Engineer: A phenylalanine sits on a helix of this target, with glutamates close by. The protein is a DUF1878 domain-containing protein from Bacillaceae, possibly just one domain of it, and the binder is a nanobody.

The target sequence is MEDIIKRLEMLEYHQQLLIQMVDKNRHEFDWLIIKNRLTKEETAEFFELCEELNKKYQEQKADGFVFHVPLFQEFEKRLHSKLDCKEVIAACIKQGLYKELMIQLYKNLSN

The starting nanobody is DVQLVESGGGLVQPGGSLRLSCAASESTHGIYLMAWYRQGPGEQRELVAVIFVSDKTKYADSVKGRFTISRDNAKNMVYLLMSNLRPEDTAVYYCNRSSDGPWGQGTQVTVSS

Folding the sequences together gives this model.
């Protein structure tokens, strides 16, 4: 038990050093994973949500009309509580993850 | 940017099998999902299979039980094993990490007797 704790402390220290060495440009979403301590499973859940919403978006776009407010409401409702909606949308746009969808969701952000 | 190159397509008889490959130009460790899409002539591109960073997989209903997506991170490869192929599986198959694109050349799969 103590060996595991000391190993975790060492890894966290090494992680802090690596974070300071990394240029965070083009890695804005990766940074949110680290900052908010998302697990692989939680990250997969986020991308599963994005794929579901992107499917809906692409179907609506093909039909000639996009209901961006309901898409945003579903995203906001289902987004993991560790993630801030505004930060995630901005990070995805900057990193090129679901960019078209995220631009539609961005229209609903209040500032 | 990660470049993705599809291969392994070809002509196959109904009931046959093919394995498609997707080679990534860089490590796949920072890629949160990889997916296979297909597009038939005059049709919209549709999701076929996805594998997430957690190794969870999902499939389109039309291919469940016949297709298997997998990956090999050591080789930076994603695979689509297609079994019991049908004429309606005829399409250009693309791999990507996002349904938005950009899209490569794809690999043609033709299922014909």
């Amino acid at each position: 038990m103590e060996d595991i704790i000391k190993r975790l402390e060492m890894l966290e220290y090494h992680q802090q050093l690596l974070i300071q060495m990394v240029d965070k440009n083009r890695h804005e979403f990766d940074w949110l994973i680290i900052k908010n301590r998302l697990t692989k499973e939680e990250t997969a859940e986020f991308f599963e949500l994005c794929e579901e919403l992107n499917k809906k978006y692409q179907e609506q776009k093909a039909d000639g009309f996009v209901f961006h407010v309901p898409l945003f409401q579903e995203f906001e409702k289902r987004l993991h509580s560790k993630l801030d909606c505004k930060e995630v949308i901005a990070a995805c746009i900057k990193q090129g993850l679901y960019k078209e969808l995220m631009i539609q969701l961005y229209k609903n952000l209040s500032n | 940017d990660v470049q993705l190159v599809e291969s392994g397509g070809g002509l196959v008889q109904p009931g046959g099998s093919l394995r498609l490959s997707c080679a990534a130009s860089e490590s796949t460790h920072g890629i949160y999902l990889m997916a296979w899409y297909r597009q038939g002539p005059g049709e919209q591109r549709e999701l076929v299979a996805v594998i997430f960073v957690s190794d969870k997989t999902k499939y389109a209903d039309s291919v469940k039980g016949r297709f298997t997506i997998s990956r090999d991170n050591a080789k930076n490869m994603v695979y689509l094993l297609m079994s019991n192929l049908r004429p309606e599986d005829t399409a250009v198959y693309y791999c990507n990490r996002s349904s938005d694109g950009p899209w490569g050349q794809g690999t043609q799969v033709t299922v014909s007797s």

How do they meet?

Analyst: That phenylalanine is the target's F47, and the binder's Y32, L33 and F52 gather around it. Numbering runs sequentially along each chain, without an antibody scheme. All the structures and binding effects here come from a prediction model, and none from a laboratory measurement.

Engineer: What does Y32->W + K58->N + S99->Q do, with a mutation in each CDR?

Analyst: It is predicted to impair binding severely. No reliable pose emerges. Originally, Y32 hydrogen-bonds to target D30 amid hydrophobic contacts, K58 forms salt bridges with target E48 and E52, and S99 hydrogen-bonds to target N54. With all of these changed together, no single mutation can be blamed.

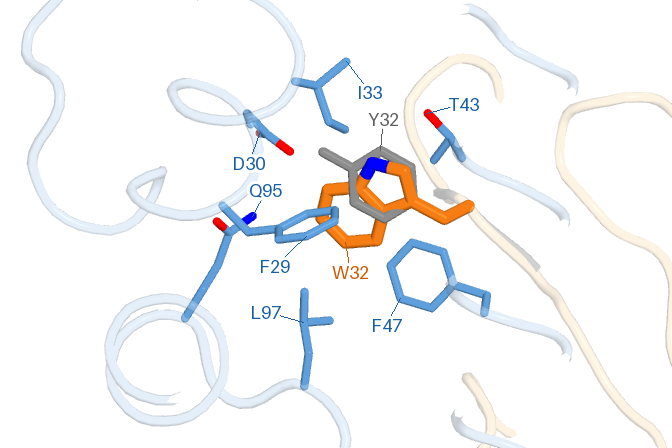
Y32->W near target F29, D30 and F47, with the old side chain gray, the new one orange and target residues blue. Dashes in these pictures mark polar contacts in a single prediction; the discussion ignores those that don't recur across predictions.

Engineer: And F52->W, in CDR2?

Analyst: The predicted effect is neutral. Tryptophan lies against target A44, F47 and E48 as phenylalanine does, though the binder's K58 loses its salt bridge to E48. The larger ring seems tolerated without adding anything, so the start remains the running best.

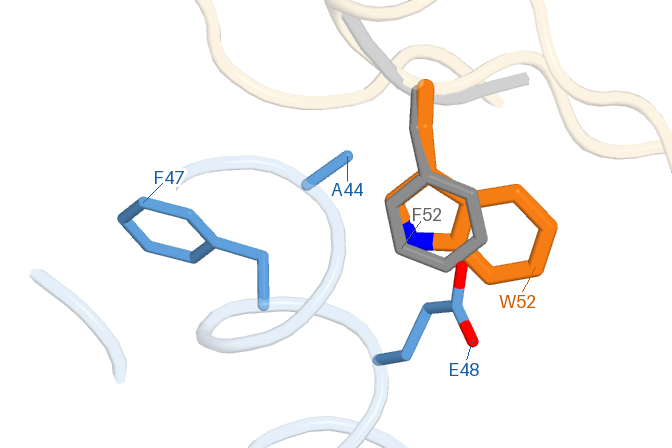
F52->W beside target A44, F47 and E48.

Engineer: What about F52->L?

Analyst: That is computed to be highly unfavorable. The model cannot place the binder with confidence, so the new contacts are unknown. Leucine is hydrophobic but has no flat ring, which may be what target F47 needs from this neighbor.

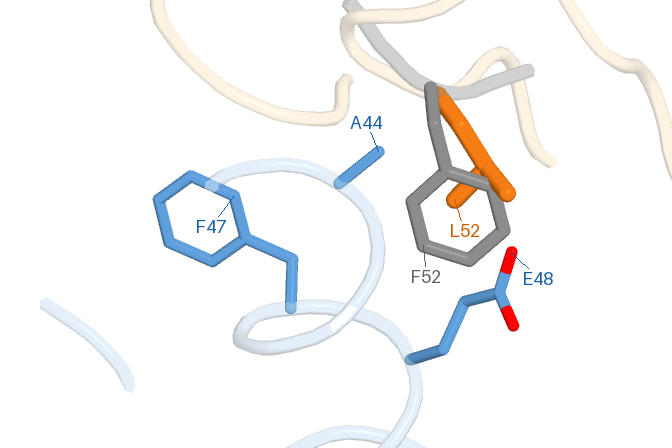
F52->L with target A44, F47 and E48.

Engineer: How does D100->K fare in CDR3?

Analyst: Affinity is expected to stay about level. The aspartate hydrogen-bonds to the backbone of target K99 and E100, but sits near E100's negative charge. Lysine only grazes target Q95 and G96. Losing the bonds and relieving the repulsion may cancel out, and the aspartate stays.

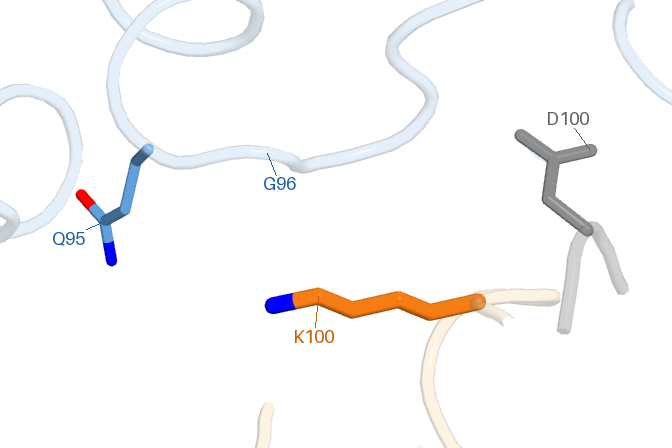
D100->K near target Q95 and G96, with the old binder laid onto the new pose.

Engineer: What happens with L33->M, in CDR1?

Analyst: Binding is predicted to be essentially unchanged. Methionine keeps leucine's contacts with target F47 and E51 but loses Y98. Elsewhere, binder Y32 and Y37 gain hydrogen bonds to target Q95 and E51 respectively. Either hydrophobic side chain appears to serve, and leucine is retained.

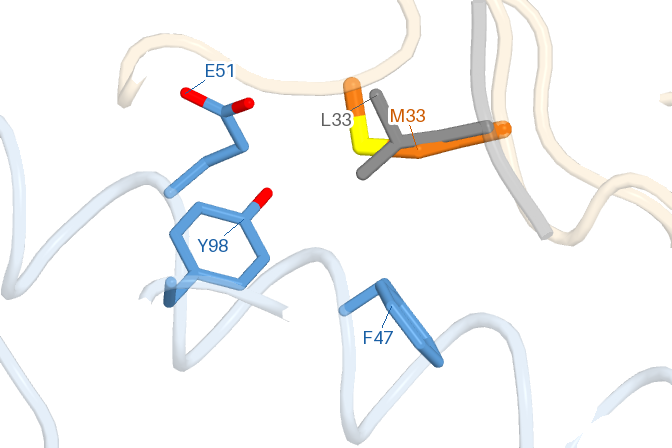
L33->M among target F47, E51 and Y98.

Engineer: And V53->I, in CDR2?

Analyst: This is predicted to improve binding, and it becomes the running best. Both residues rest on target K40, T43 and A44. Since the partners are the same, my inference is that the extra carbon fits more snugly against the alanine and the nonpolar parts of the lysine and threonine.

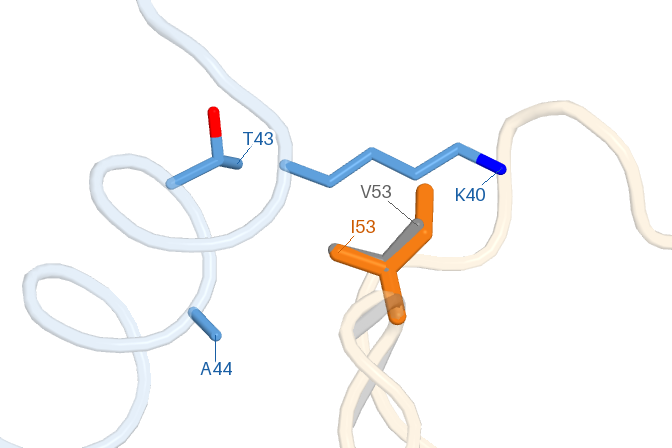
V53->I against target K40, T43 and A44.

Engineer: With I53 in place, what does S54->N do?

Analyst: The computed effect is negligible. Serine touches target E41, while asparagine hydrogen-bonds to it and reaches A44. Binder D1 also pairs with target R26, and framework L47 meets target E51. But binder F52, I53 and K58 lose their respective contacts with target A44, T43 and E48, perhaps offsetting the gains. It is not kept.

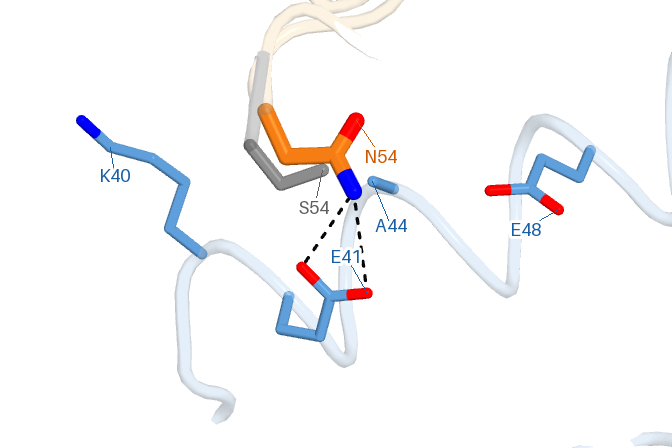
S54->N near target K40, E41, A44 and E48.

Engineer: How does F52->L behave in this background?

Analyst: It is expected to reduce affinity. This time there is a pose to read: leucine still touches target A44 and E48 but no longer reaches F47. That supports the idea that ring-to-ring packing is what phenylalanine contributes.

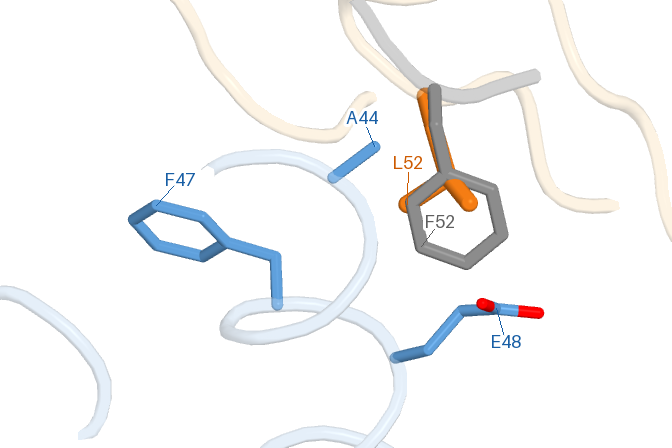
F52->L alongside target A44, F47 and E48.

Engineer: What about S98->T, in CDR3?

Analyst: No real change in binding is predicted. Both side chains lean on target Y98, and binder L47 picks up a contact with target E51. The added methyl apparently finds little to do, so serine stays.

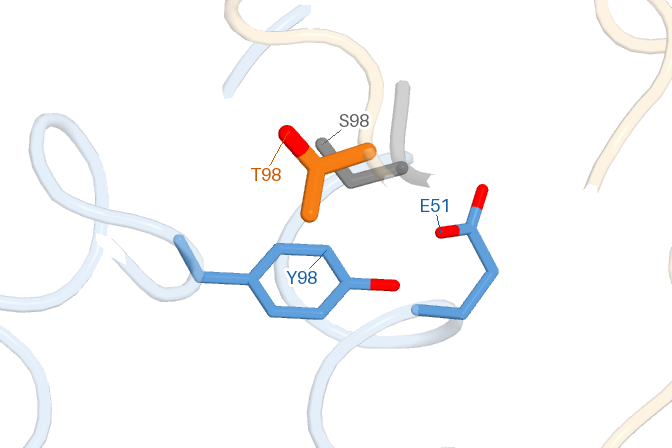
S98->T near target E51 and Y98.

Engineer: And next door, S99->P?

Analyst: The predicted effect is positive, making this the running best. Serine hydrogen-bonds to target N54 and, through its backbone, to E51. Proline gives up those bonds and settles against target Y98. Binder D100 gains packing on target K99 and a bond to the E100 backbone, while binder Y32, F52 and I53 lose touch with target I33, A44 and T43 respectively. Proline often packs well on aromatic rings, and it may also stiffen the loop helpfully.

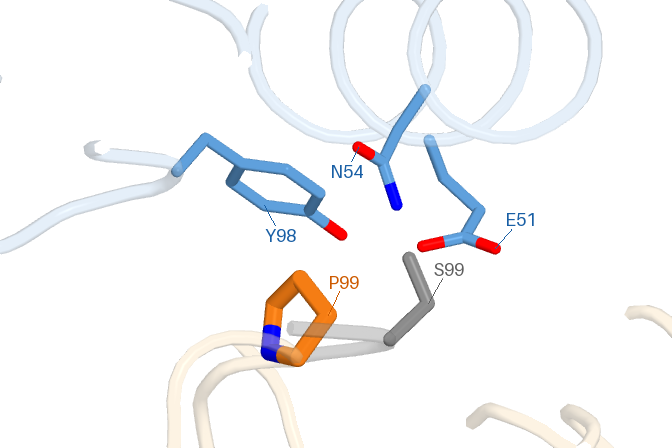
S99->P with target E51, N54 and Y98.

Engineer: Now carrying I53 and P99, what comes of T28->I + S54->N + S98->N?

Analyst: Together they are computed to be neutral and are not carried forward. Binder position 28 has no stable contact before or after. Both serines only brush the target, whereas binder N54 hydrogen-bonds to target E41 and binder N98 to the backbone of G96. New hydrogen bonds need not bring a net gain, perhaps because exposed groups already bond with water.

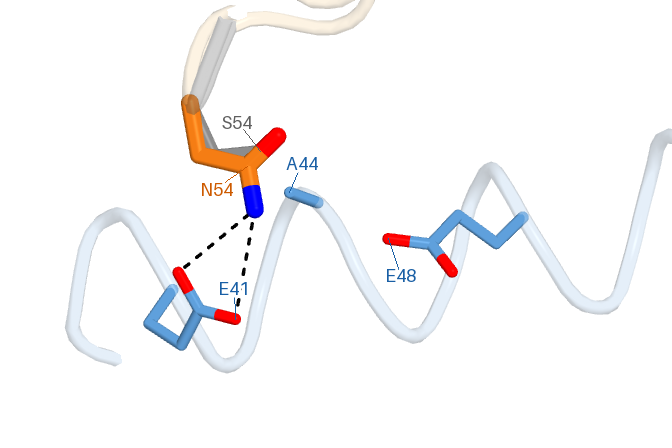
S54->N beside target E41, A44 and E48.

Engineer: What does Y32->N do in CDR1?

Analyst: It is predicted to impair binding. Tyrosine spans target F29, T43, F47 and L97 and hydrogen-bonds to D30, while asparagine keeps only T43 and F47. Binder I53 regains target T43 and binder S98 bonds to the G96 backbone, but these seem a poor exchange for the long aromatic side chain.

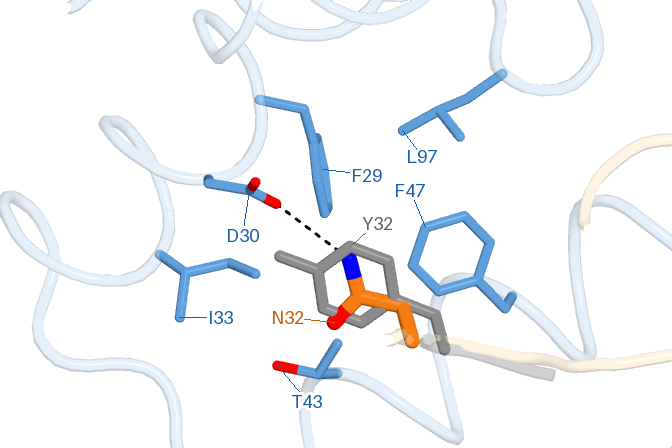
Y32->N among target F29, D30, T43, F47 and L97.

Engineer: How about L33->G + F52->W + I53->R?

Analyst: The predicted effect is strongly negative. No dependable pose is found. Glycine removes the side chain that lies on target F47 and Y98, and arginine brings bulk and positive charge to a spot beside target K40. F52->W is neutral alone in the starting design, so I suspect the other mutations, but cannot separate them.

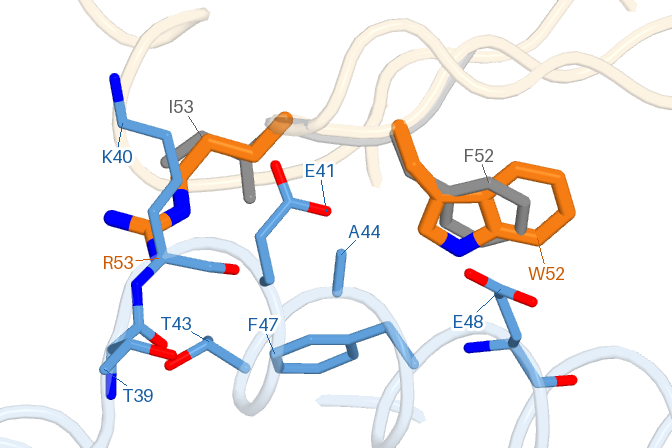
I53->R and F52->W near target K40, A44, F47 and E48, with the variant laid onto the earlier pose.

Engineer: And Y32->Q + F52->N + S98->Q?

Analyst: Affinity is expected to fall sharply. Again the model settles on no convincing arrangement. The binder's aromatic rings around target F47 both become polar amides, which plausibly dismantles the hydrophobic center. Binder S98 has little contact to lose, though the individual effects are unresolved.

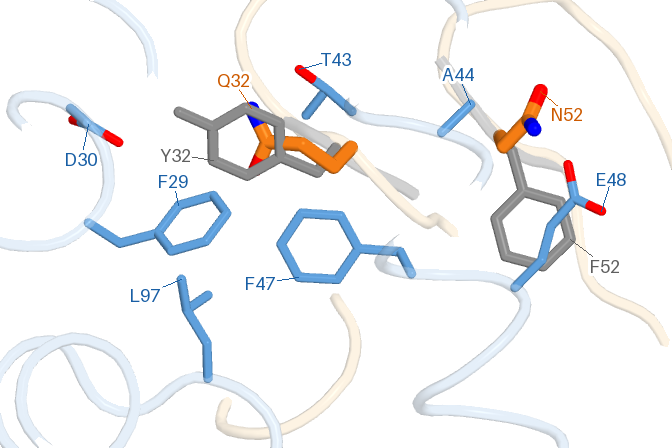
Y32->Q and F52->N near target F29, D30, F47 and E48, with the variant laid onto the earlier pose.

Engineer: What about H29->E + S54->N + S98->N?

Analyst: This combination is computed to be favorable and becomes the running best. Binder H29 has no lasting contact, and the glutamate just reaches target K40. Binder N54 hydrogen-bonds to target E41 and rests on A44, while binder N98 skims G96. The same asparagines are neutral alongside T28->I, so attraction between the glutamate and K40 may matter. However, H29->E is never tried alone, and such light contact does not fully explain the gain.

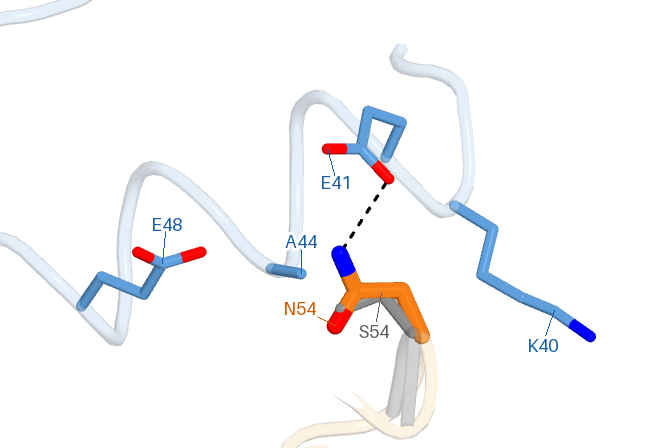
S54->N with target K40, E41, A44 and E48.

Engineer: From there, what does I53->T do?

Analyst: Its predicted effect is negative. Threonine touches target K40 and A44 just as isoleucine does, so the contacts alone don't account for it. A smaller side chain bearing a hydroxyl probably covers this nonpolar patch less well.

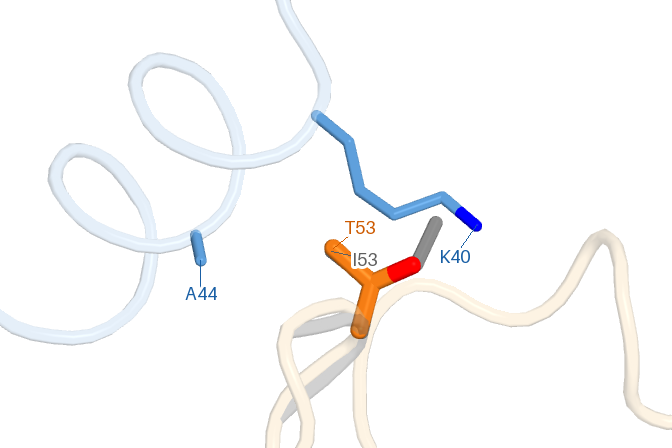
I53->T against target K40 and A44.

Engineer: And I31->Y + I53->V + P99->K?

Analyst: That is predicted to impair binding greatly. Binder position 31 makes no persistent contact either way, and valine still meets target K40 and A44. The new lysine keeps target Y98 and forms a salt bridge with E51, but binder D100 stops packing on target Y98 and K99. Giving up the isoleucine and proline, each favorable earlier, may outweigh the bridge, although the blame cannot be divided.

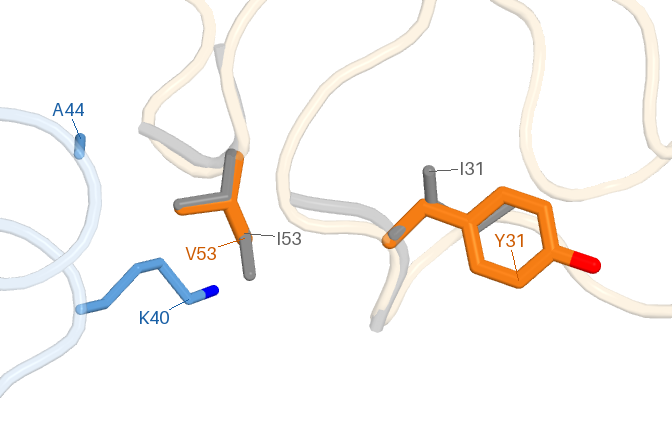
I53->V and I31->Y, shown with target K40 and A44.

Engineer: What does Y32->N do on the present running best?

Analyst: Here it is computed to be very unfavorable. Asparagine holds target T43 and F47 but loses F29 and the hydrogen bond to D30. Binder I53 recovers target T43, while binder D100 loses its bond to the target's E100 backbone. Tyrosine's reach appears to matter in both backgrounds.

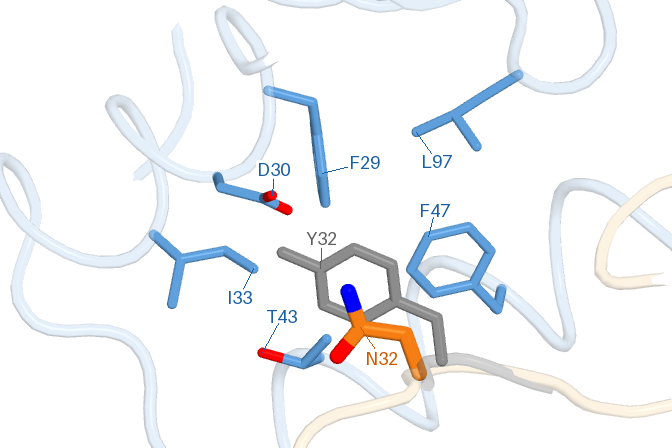
Y32->N near target F29, D30, T43 and F47.

Engineer: So which design is best overall?

Analyst: The one carrying H29->E + V53->I + S54->N + S98->N + S99->P. It is predicted to bind far better than the start, with moderate confidence in the modelled interface.

Its sequence is DVQLVESGGGLVQPGGSLRLSCAASESTEGIYLMAWYRQGPGEQRELVAVIFINDKTKYADSVKGRFTISRDNAKNMVYLLMSNLRPEDTAVYYCNRNPDGPWGQGTQVTVSS

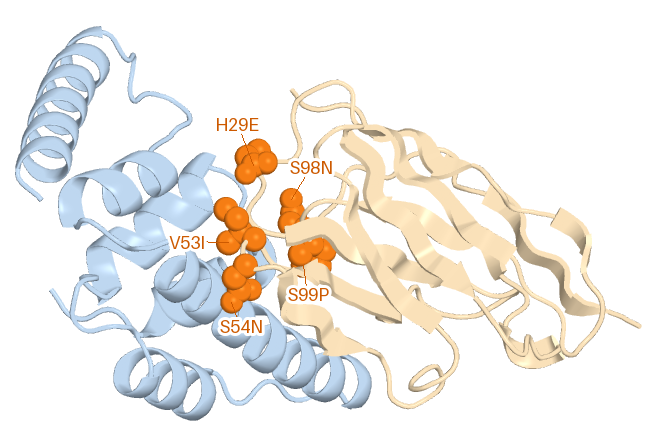
The whole final complex, with the target pale blue, the binder pale orange and side chains that differ from the start as orange spheres.

Engineer: What does this target want from a binder?

Analyst: The predictions favor a hydrophobic cluster around target F47. That means tyrosine at binder position 32, reaching target F29 and D30, an aromatic ring at 52, and leucine or methionine at 33. They also favor isoleucine at 53 against target K40 and A44, and proline at 99 against target Y98.

Around that center, binder K56 pairs with target E48, and binder D100 bonds to the backbone of the target's Y98 to E100 stretch, though lysine at 100 does about as well in the starting design. Asparagine at binder 54 bonds to target E41, but is favored only together with glutamate at 29 and asparagine at 98.

The predictions argue against a short polar residue at binder 32, a nonaromatic one at 52, and a smaller or more polar one at 53. They also caution against counting on an added hydrogen bond or salt bridge to make up for lost packing.